# Fitting a nanobody to a mixed surface on an HNH endonuclease

This site on an HNH endonuclease poses a problem of mixed chemistry. Aromatic rings lie among acidic and basic side chains, spread over strands and loops. A binder has to cover the greasy patches while leaving nearby charges and backbone groups with suitable partners, or with access to water.

Target sequence: MAQRKGGFDWIRSNYGVPAKRGMRVIFDGRPGRIVSVDGQYLMLHLDGDPWDWRTRVHPTWRMEYLP

Starting nanobody: QVQLQESGGGLVQAGGSLTLSCAVSGLIFSIEYIGWFRQAPGKEREFVAAIRWSDDKTYYTDSVKGRFTISRDNAKNTVFLQMNSLKPEDTAVYYCAALRKYSPYSSVRPKDWDYWGQGTQVTVSS

Structure prediction before any mutation:
């Protein structure tokens, strides 16, 4: 069944990344976690940012997904 | 293109208040956020506050939360930073900045913001 754009299943399938809600990541050397999806982008909260700020990133650009 | 012009800076005693203004013009529909940054002598430019253009949601760095308020006047395309309970540590050049819609990533890092004003000096004396 085809996955819909804008969900974590689509992100994983389309970009080959293990992205999921709550996952710890390092973006461009900055630790944080995945909060949600916005189309083809992931919405992160990076450590030290305002608690409600979201950083929109491309899943394959300078992203390190942590076990 | 978006143009930003700050005003309202000056000298104020510790504990005092000051309101900064940022007049926004140009392709305003292309903007996602307007924010304030500041740069103290010998320091890197740092995020202070932002307002999301679509719904007026506001964001603040921890050191100013509860003391500073960002707001806007849609009729005049002007963004304000009300600064209360000012401390000498708030002394800096304050910059208005804009982050456009659909930027590859939305970050509070100064280098990721697209348009900048010239800055206005705020000096807080003890």
């Amino acid at each position: 069944m085809a996955q819909r754009k804008g969900g974590f299943d689509w992100i994983r399938s389309n970009y080959g990344v293990p992205a999921k809600r709550g996952m710890r990541v390092i973006f461009d050397g900055r630790p944080g976690r995945i909060v949600s999806v916005d189309g083809q982008y992931l919405m992160l909260h990076l450590d030290g940012d305002p608690w409600d700020w979201r950083t929109r990133v491309h899943p394959t650009w300078r992203m390190e997904y942590l076990p | 293109q978006v143009q930003l012009q700050e005003s309202g800076g000056g000298l104020v005693q510790a504990g005092g208040s000051l309101t900064l203004s940022c007049a926004v013009s140009g392709l305003i529909f292309s903007i996602e956020y307007i924010g304030w940054f500041r740069q103290a002598p010998g320091k890197e430019r740092e995020f202070v506050a932002a307002i999301r253009w679509s719904d007026d949601k506001t964001y603040y760095t921890d050191s100013v939360k509860g003391r500073f308020t960002i707001s806007r006047d849609n009729a005049k395309n002007t963004v304000f930073l009300q600064m209360n309970s000012l401390k000498p540590e708030d002394t800096a050049v304050y910059y208005c900045a804009a982050l456009r819609k659909y930027s590859p990533y939305s970050s509070v890092r100064p280098k990721d913001w697209d348009y900048w004003g010239q800055g206005t000096q705020v000096t807080v004396s003890s």

Numbering runs sequentially along each chain and follows no antibody scheme. All structures and binding effects here come from computation, not from measurement.

The nanobody starts with all three of its binding loops, CDR1, CDR2 and CDR3, against the target, and its framework residue Phe47 resting on the target's Pro50. Every mutation is made in the nanobody, and each variant is built on and compared with the incumbent, the best design so far.

## Variant 1: p.Glu32Gly

Glu32, in CDR1, forms a salt bridge with the target's Arg56. Replacing it with glycine is predicted to impair binding, and the starting design stays. The variant cannot be placed on the target with confidence, plausibly because the arginine has lost its acidic partner.

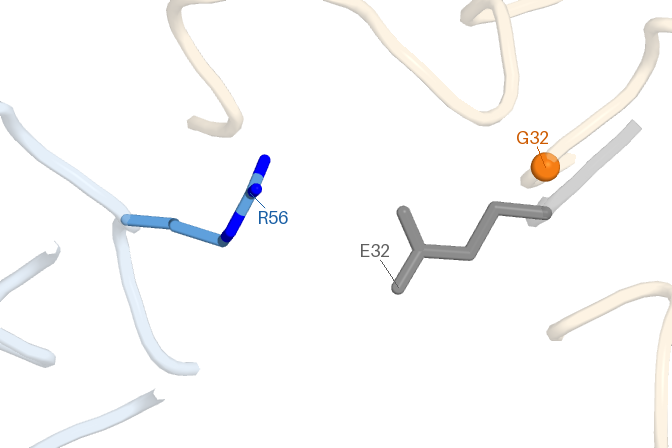
The p.Glu32Gly site beside Arg56, with the old side chain in gray, the new residue in orange and target residues in blue. Dashes in these pictures mark polar contacts in a single prediction; only those that persist from model to model count as bonds in the text.

## Variant 2: p.Pro104Val, p.Ser106Thr and p.Val108Ile

All three positions lie in CDR3. Pro104 only grazes the target's Arg56 and Val57, Ser106 hydrogen-bonds with the target from Arg54 through Arg56, and Val108 lies against the target's Trp53.

Predicted binding is stronger, and this variant becomes the incumbent. Val104 now packs against the target's Trp61. Thr106 keeps the serine's hydrogen bonds, while adding packing and a backbone-to-backbone bond with the target's Arg56. Ile108 reaches the target's Asp49 as well as Trp53. Branched side chains probably fill the space more snugly, but no one mutation can take the credit.

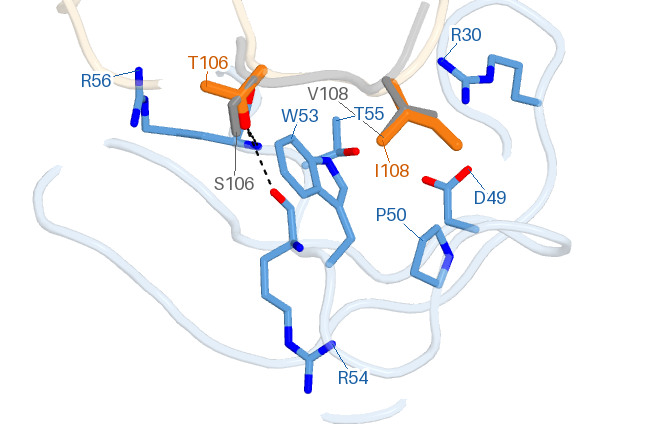
Mutations p.Ser106Thr and p.Val108Ile, with the target's Arg30, Asp49, Pro50 and Trp53 through Arg56.

## Variant 3: p.Lys57Asn

Lys57, in CDR2, pairs its charge with the target's Asp52. With asparagine here, predicted binding is essentially unchanged, and the incumbent keeps its lysine. Asn57 makes no lasting contact, so the salt bridge seems to contribute little, as is common for ion pairs that compete with water.

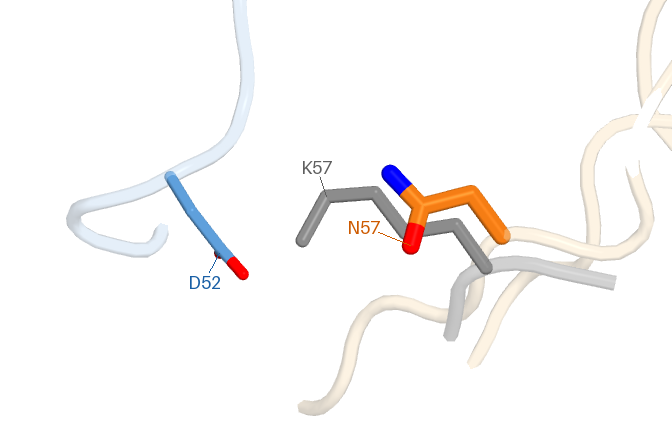
Mutation p.Lys57Asn near the target's Asp52.

## Variant 4: p.Glu32Tyr

Here an aromatic ring replaces the CDR1 glutamate that pairs with the target's Arg56. The change is computed to be strongly unfavorable and is dropped. No reliable binding pose emerges. Tyrosine can stack against arginine, but here it apparently cannot stand in for the charge, and its bulk may add a clash.

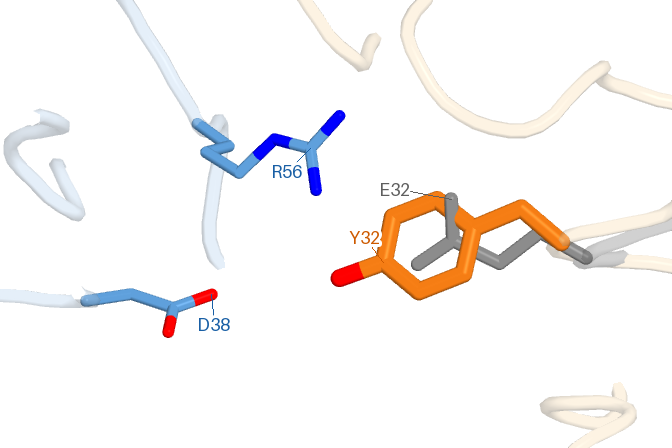
Mutation p.Glu32Tyr with the target's Asp38 and Arg56.

## Variant 5: p.Lys57Pro, p.Tyr105Lys and p.Ser107Phe

Lys57 makes the CDR2 salt bridge to the target's Asp52. In CDR3, Tyr105 rests on the target's Phe27, Val57 and Trp61, and Ser107 hydrogen-bonds to the target's Arg30.

The triple variant is predicted to bind far more weakly, so the incumbent stands. Its position on the target is uncertain. Proline could distort CDR2, lysine brings charge to a nonpolar patch, and phenylalanine puts bulk in place of a hydroxyl. Any of these could be responsible.

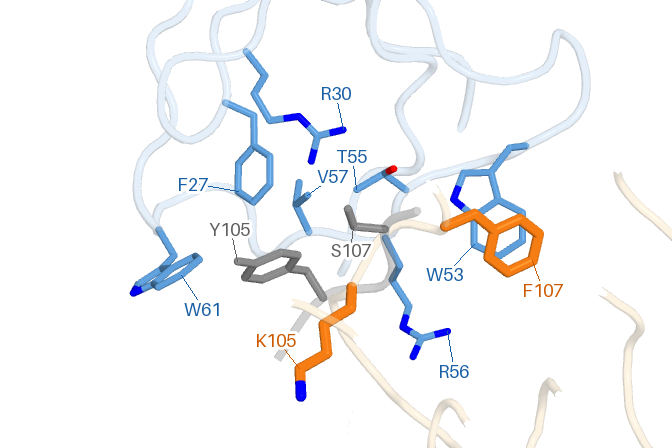
Mutations p.Tyr105Lys and p.Ser107Phe, with the variant laid onto the incumbent's pose, near target residues including Phe27, Arg30 and Trp61.

## Variant 6: p.Arg109Tyr

Arg109, in CDR3, packs against the target's Arg30, bringing like charges close together. Tyrosine is predicted to impair binding and is not kept. Tyr109 preserves the packing and removes the repulsion, so the contacts do not explain the loss.

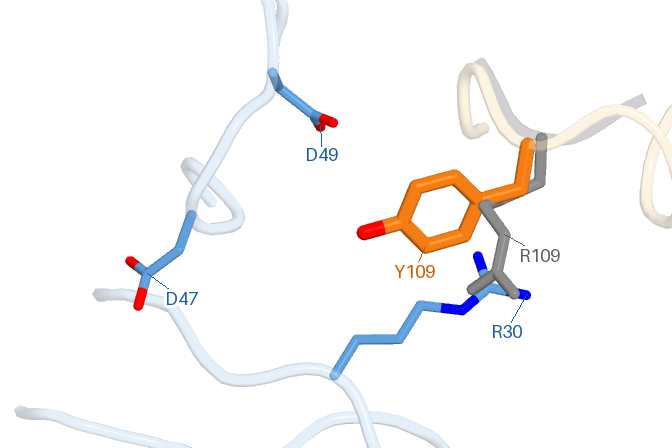
Mutation p.Arg109Tyr with the target's Arg30, Asp47 and Asp49.

## Variant 7: p.Tyr59Asp

Tyr59, in CDR2, lies across the target's Asp52 and Trp53. Predicted binding is much weaker with aspartate, and the tyrosine stays. The modelled complex is no longer dependable. The likely cost is twofold: the tryptophan loses an aromatic neighbor, and a negative charge arrives beside the target's own aspartate.

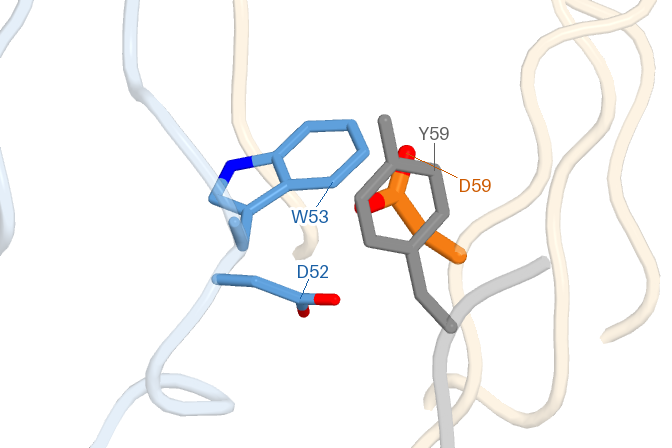
Mutation p.Tyr59Asp beside the target's Asp52 and Trp53.

## Variant 8: p.Tyr33Gln

Tyr33 contacts the target's Trp53 from CDR1. Glutamine in its place is computed to be highly unfavorable, leaving the incumbent as it is. No convincing pose is found, which suggests that a flexible amide cannot replace the broad surface that a ring offers to tryptophan.

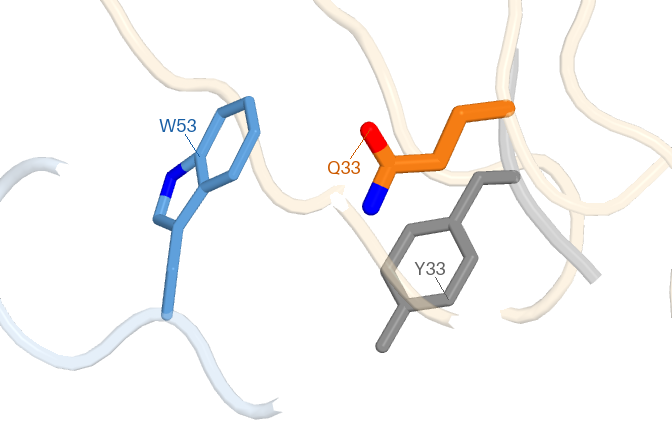
Mutation p.Tyr33Gln next to the target's Trp53.

## Variant 9: p.Glu32Asn

Asparagine puts a shorter, neutral polar group where Glu32 meets the target's Arg56. The variant is predicted to bind more weakly and is set aside. Its placement is again unreliable. Glycine, tyrosine and asparagine differ widely in size but all lack a negative charge, so the salt bridge is probably what matters.

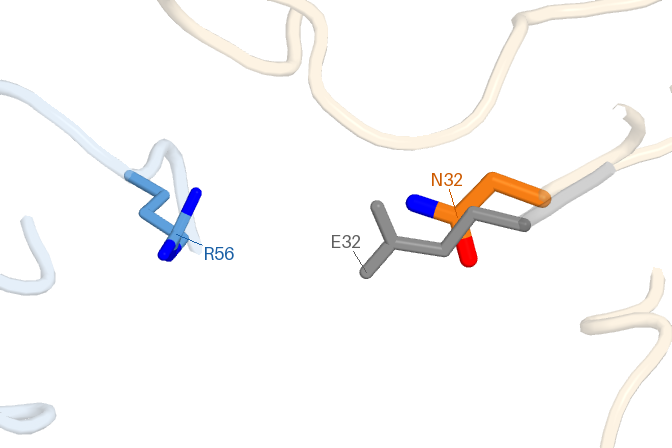
Mutation p.Glu32Asn near the target's Arg56.

## Variant 10: p.Thr106Gln

Thr106, in CDR3, hydrogen-bonds to the backbone of the target's Arg54 and Arg56, and its own backbone bonds to the target's Thr55 and Arg56. It also packs against that last arginine. With glutamine, predicted binding is weaker, so threonine is retained.

Gln106 keeps only the packing and backbone-to-backbone bond with the target's Arg56. Nearby, Val104 leaves the target's Trp61, and Ser107 trades its bond to the target's Arg30 for packing on Thr55. A short hydroxyl side chain seems to suit this close approach to the target's backbone, whereas a longer one unsettles the loop.

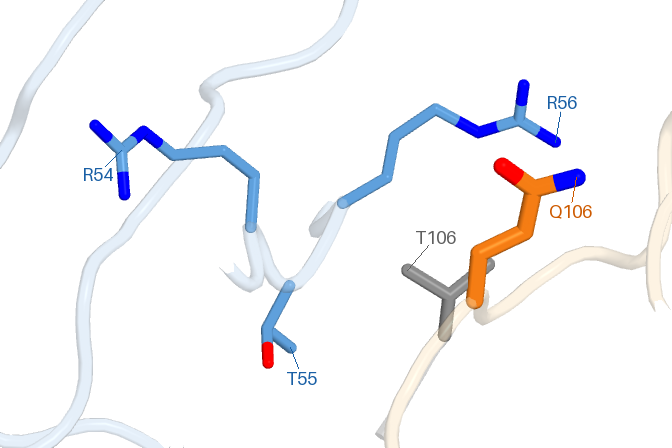
Mutation p.Thr106Gln alongside the target's Arg54, Thr55 and Arg56.

## Variant 11: p.Ser107Arg

Ser107, in CDR3, makes a hydrogen bond with the target's Arg30. Arginine is predicted to impair binding severely, and the serine remains. The variant has no trustworthy pose. A long cation facing another arginine probably both crowds and repels it; crowding would also fit the phenylalanine of variant 5.

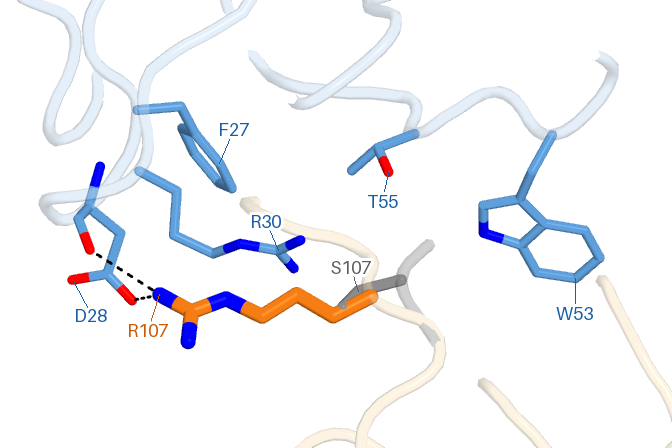
Mutation p.Ser107Arg among the target's Phe27, Asp28, Arg30, Trp53 and Thr55.

## Variant 12: p.Tyr105Asn

The ring of Tyr105, in CDR3, covers the target's Phe27, Val57 and Trp61. Exchanging it for asparagine is predicted to improve binding, and this variant takes over as incumbent.

Of those target residues, Asn105 touches only Phe27, but other contacts shift. Ala50, in CDR2, now packs on the target's Trp53, and the backbone of Thr106 bonds to that tryptophan instead of the target's Thr55. Lys111 moves near the target's like-charged Arg62. Shedding the ring may let the nanobody seat itself better, a reminder that a residue with more contacts is not necessarily more useful.

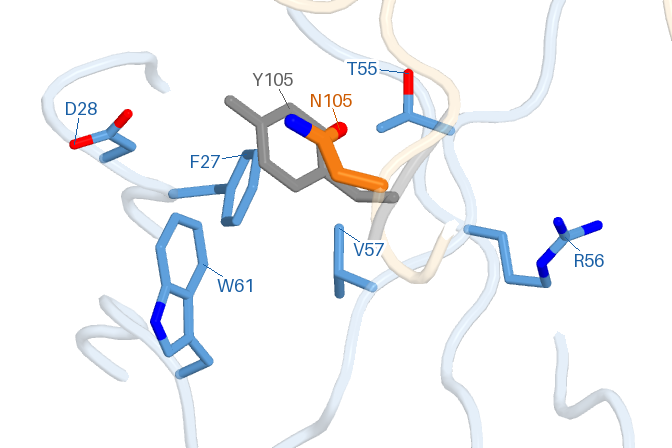
Mutation p.Tyr105Asn with target residues including Phe27, Val57 and Trp61.

## Variant 13: p.Ser103Trp

Ser103, in CDR3, makes only glancing contact with the target's Arg56. Tryptophan here is computed to be unfavorable and is not carried forward. The backbone of Trp103 gains a hydrogen bond to that arginine, but Thr106 loses its backbone-to-backbone bond with it. The large ring appears to shift the loop without finding a surface to pack on.

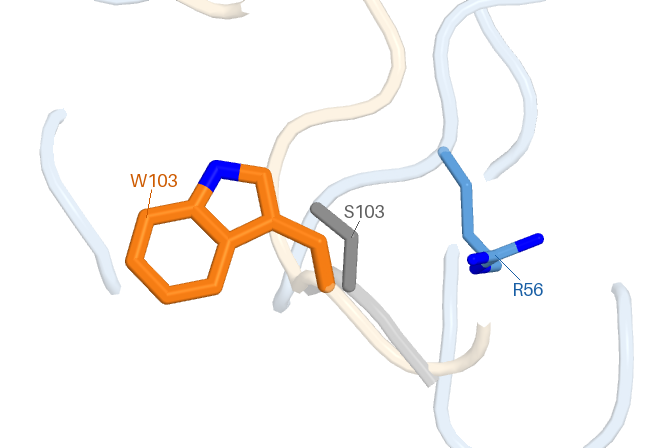
Mutation p.Ser103Trp beside the target's Arg56.

## Variant 14: p.Arg109Tyr

This mutation now meets a different background. In the present incumbent, Arg109 packs on the target's Asp28 and Arg30, forming a salt bridge with the first while sitting near the like charge of the second.

Predicted binding is far weaker, and the incumbent holds. Tyr109 retains only the packing on the target's Arg30. Losing the contacts with the aspartate may add to the cost, but cannot be the whole story, since tyrosine is also unfavorable in variant 6, where that bridge is absent.

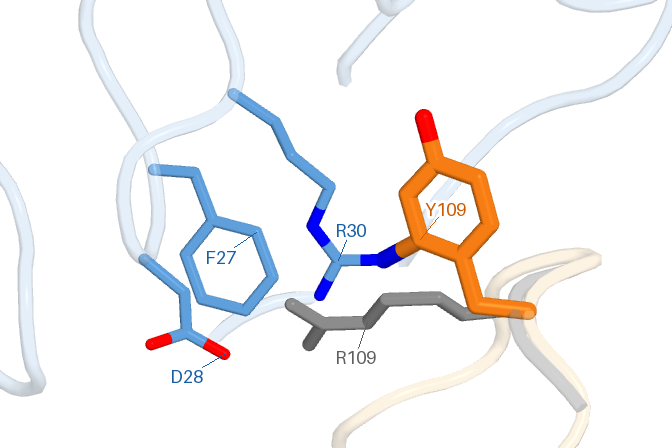
Mutation p.Arg109Tyr with the target's Phe27, Asp28 and Arg30.

## Variant 15: p.Tyr102Phe

Tyr102, in CDR3, just brushes the target's Arg56. Removing its hydroxyl leaves predicted binding about the same, and the change is not adopted. Phe102 has no persistent contact with the target, consistent with a position at the margin of the interface.

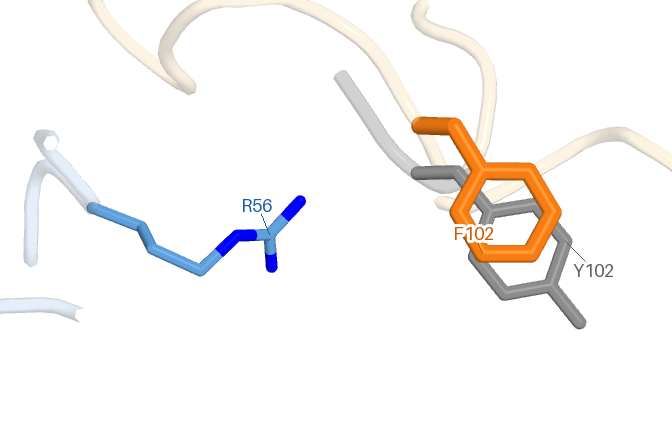
Mutation p.Tyr102Phe near the target's Arg56.

## Variant 16: p.Arg109His

Histidine replaces the arginine that forms a salt bridge with the target's Asp28 and presses against its Arg30. The variant is predicted to bind more tightly and becomes the incumbent.

His109 keeps the packing on the target's Arg30, without the repulsion. The salt bridge is gone, and the nanobody's Asp112 now lies near the target's like-charged Asp28. Tyrosine makes the same direct contact with the opposite outcome, so contacts alone do not account for the gain. Perhaps the smaller, mostly neutral imidazole fits where a phenol ring does not.

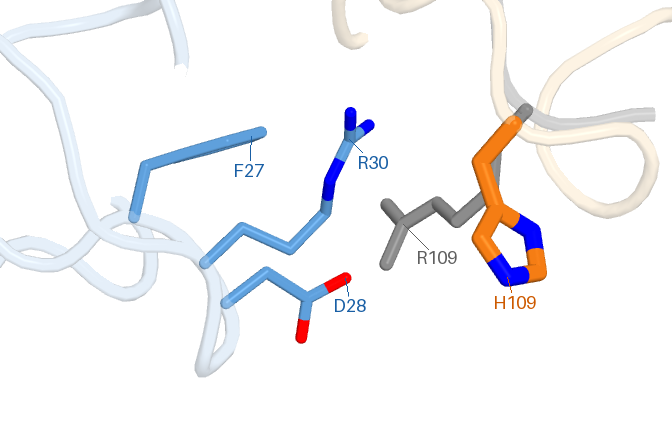
Mutation p.Arg109His with the target's Phe27, Asp28 and Arg30.

## Variant 17: p.Asn105Ser

Asn105, in CDR3, rests against the target's Phe27. Serine is predicted to impair binding, so asparagine stays. Ser105 touches the same ring, and the contacts offer no clear explanation. With asparagine favored over both tyrosine and serine, an intermediate size may fit best.

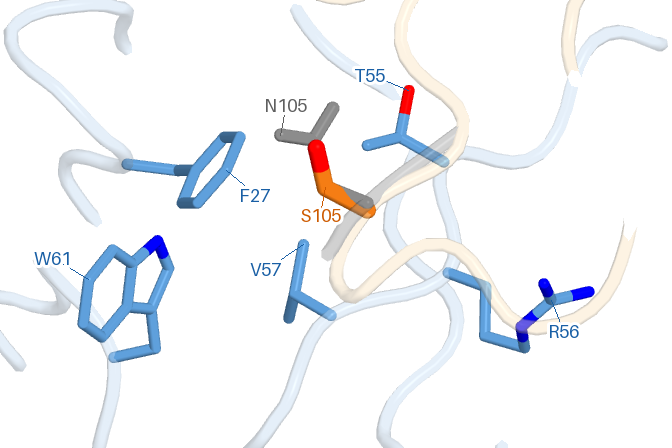
Mutation p.Asn105Ser with the target's Phe27, Thr55 through Val57, and Trp61.

## Variant 18: p.Tyr33Ile

Isoleucine puts a branched hydrocarbon where Tyr33 packs on the target's Trp53. This variant is predicted to bind much more weakly and is discarded. As with glutamine, no pose can be assigned with confidence. Hydrophobicity alone seems insufficient, and the flat ring of tyrosine, perhaps with its hydroxyl, is probably what suits the tryptophan.

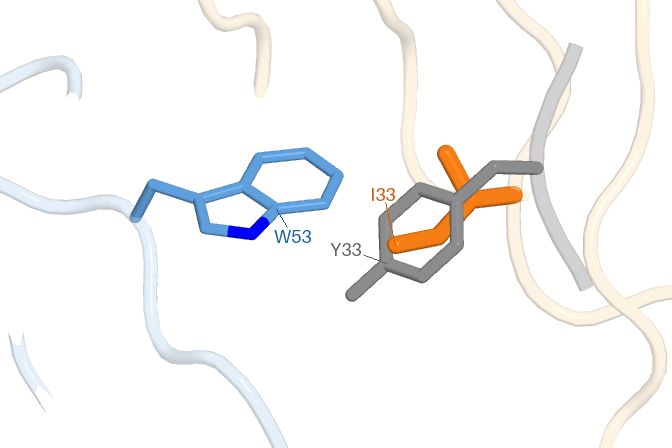
Mutation p.Tyr33Ile next to the target's Trp53.

## Variant 19: p.Lys57Arg, p.Tyr59His and p.Lys111His

In CDR2, Lys57 now scarcely reaches the target's Asp52, while Tyr59 packs on the target's Asp52 and Trp53. In CDR3, Lys111 forms a salt bridge with the target's Asp28 and lies near its Arg62.

The combination is computed to be strongly unfavorable, and the incumbent is unchanged. Yet Arg57 gains a salt bridge to the target's Asp52, and His59 hydrogen-bonds to that aspartate while keeping the tyrosine's packing partners. Ile108 also reaches the target's Pro50. His111 has no stable contact, and Asp112 no longer sits near the target's Asp28. The smaller ring at 59 or the lost bridge at 111 may outweigh the gains, but their effects cannot be separated.

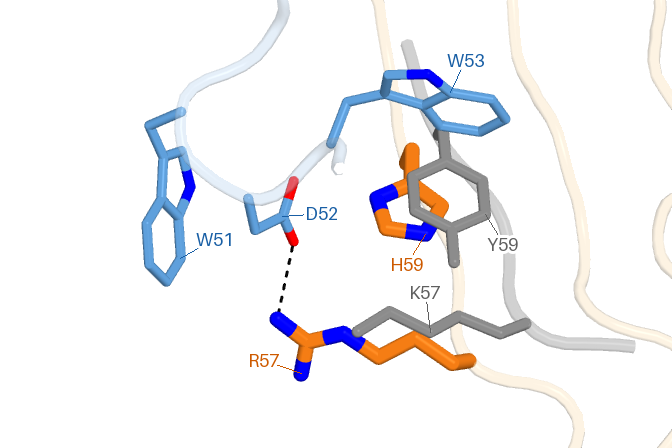
Mutations p.Tyr59His and p.Lys57Arg beside the target's Trp51, Asp52 and Trp53.

## What this target wants from a binder

The best design overall is variant 16, whose modelled interface is confident and whose predicted binding is far stronger than that of the starting nanobody. It carries p.Pro104Val, p.Tyr105Asn, p.Ser106Thr, p.Val108Ile and p.Arg109His, all in CDR3.

Final nanobody: QVQLQESGGGLVQAGGSLTLSCAVSGLIFSIEYIGWFRQAPGKEREFVAAIRWSDDKTYYTDSVKGRFTISRDNAKNTVFLQMNSLKPEDTAVYYCAALRKYSVNTSIHPKDWDYWGQGTQVTVSS

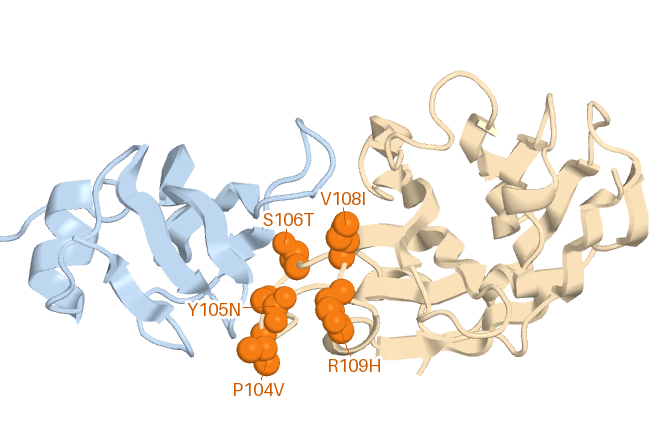
The whole final complex, with the target in pale blue, the nanobody in pale orange and side chains that differ from the start as orange spheres.

The predictions favor a binder that surrounds the target's Trp53. The nanobody's Tyr33 and Tyr59 appear central to this, joined by Ala50, Ile108 and Trp113. They also favor an acid at position 32 to meet the target's Arg56, whereas the charge at position 57 looks dispensable.

Along CDR3, the predictions favor compact side chains: hydroxyls at 106 and 107 for the target's backbone and Arg30, asparagine at 105 against its Phe27, and histidine at 109 against its Arg30. Branched nonpolar residues at 104 and 108 meet the target's tryptophans, although they are tested only together with Thr106.

The changes to avoid, on these predictions, are neutralizing Glu32, removing the ring at 33, and placing an acid at 59. Long or bulky side chains at 103, 106 and 107 are also disfavored, as are serine at 105 and tyrosine at 109.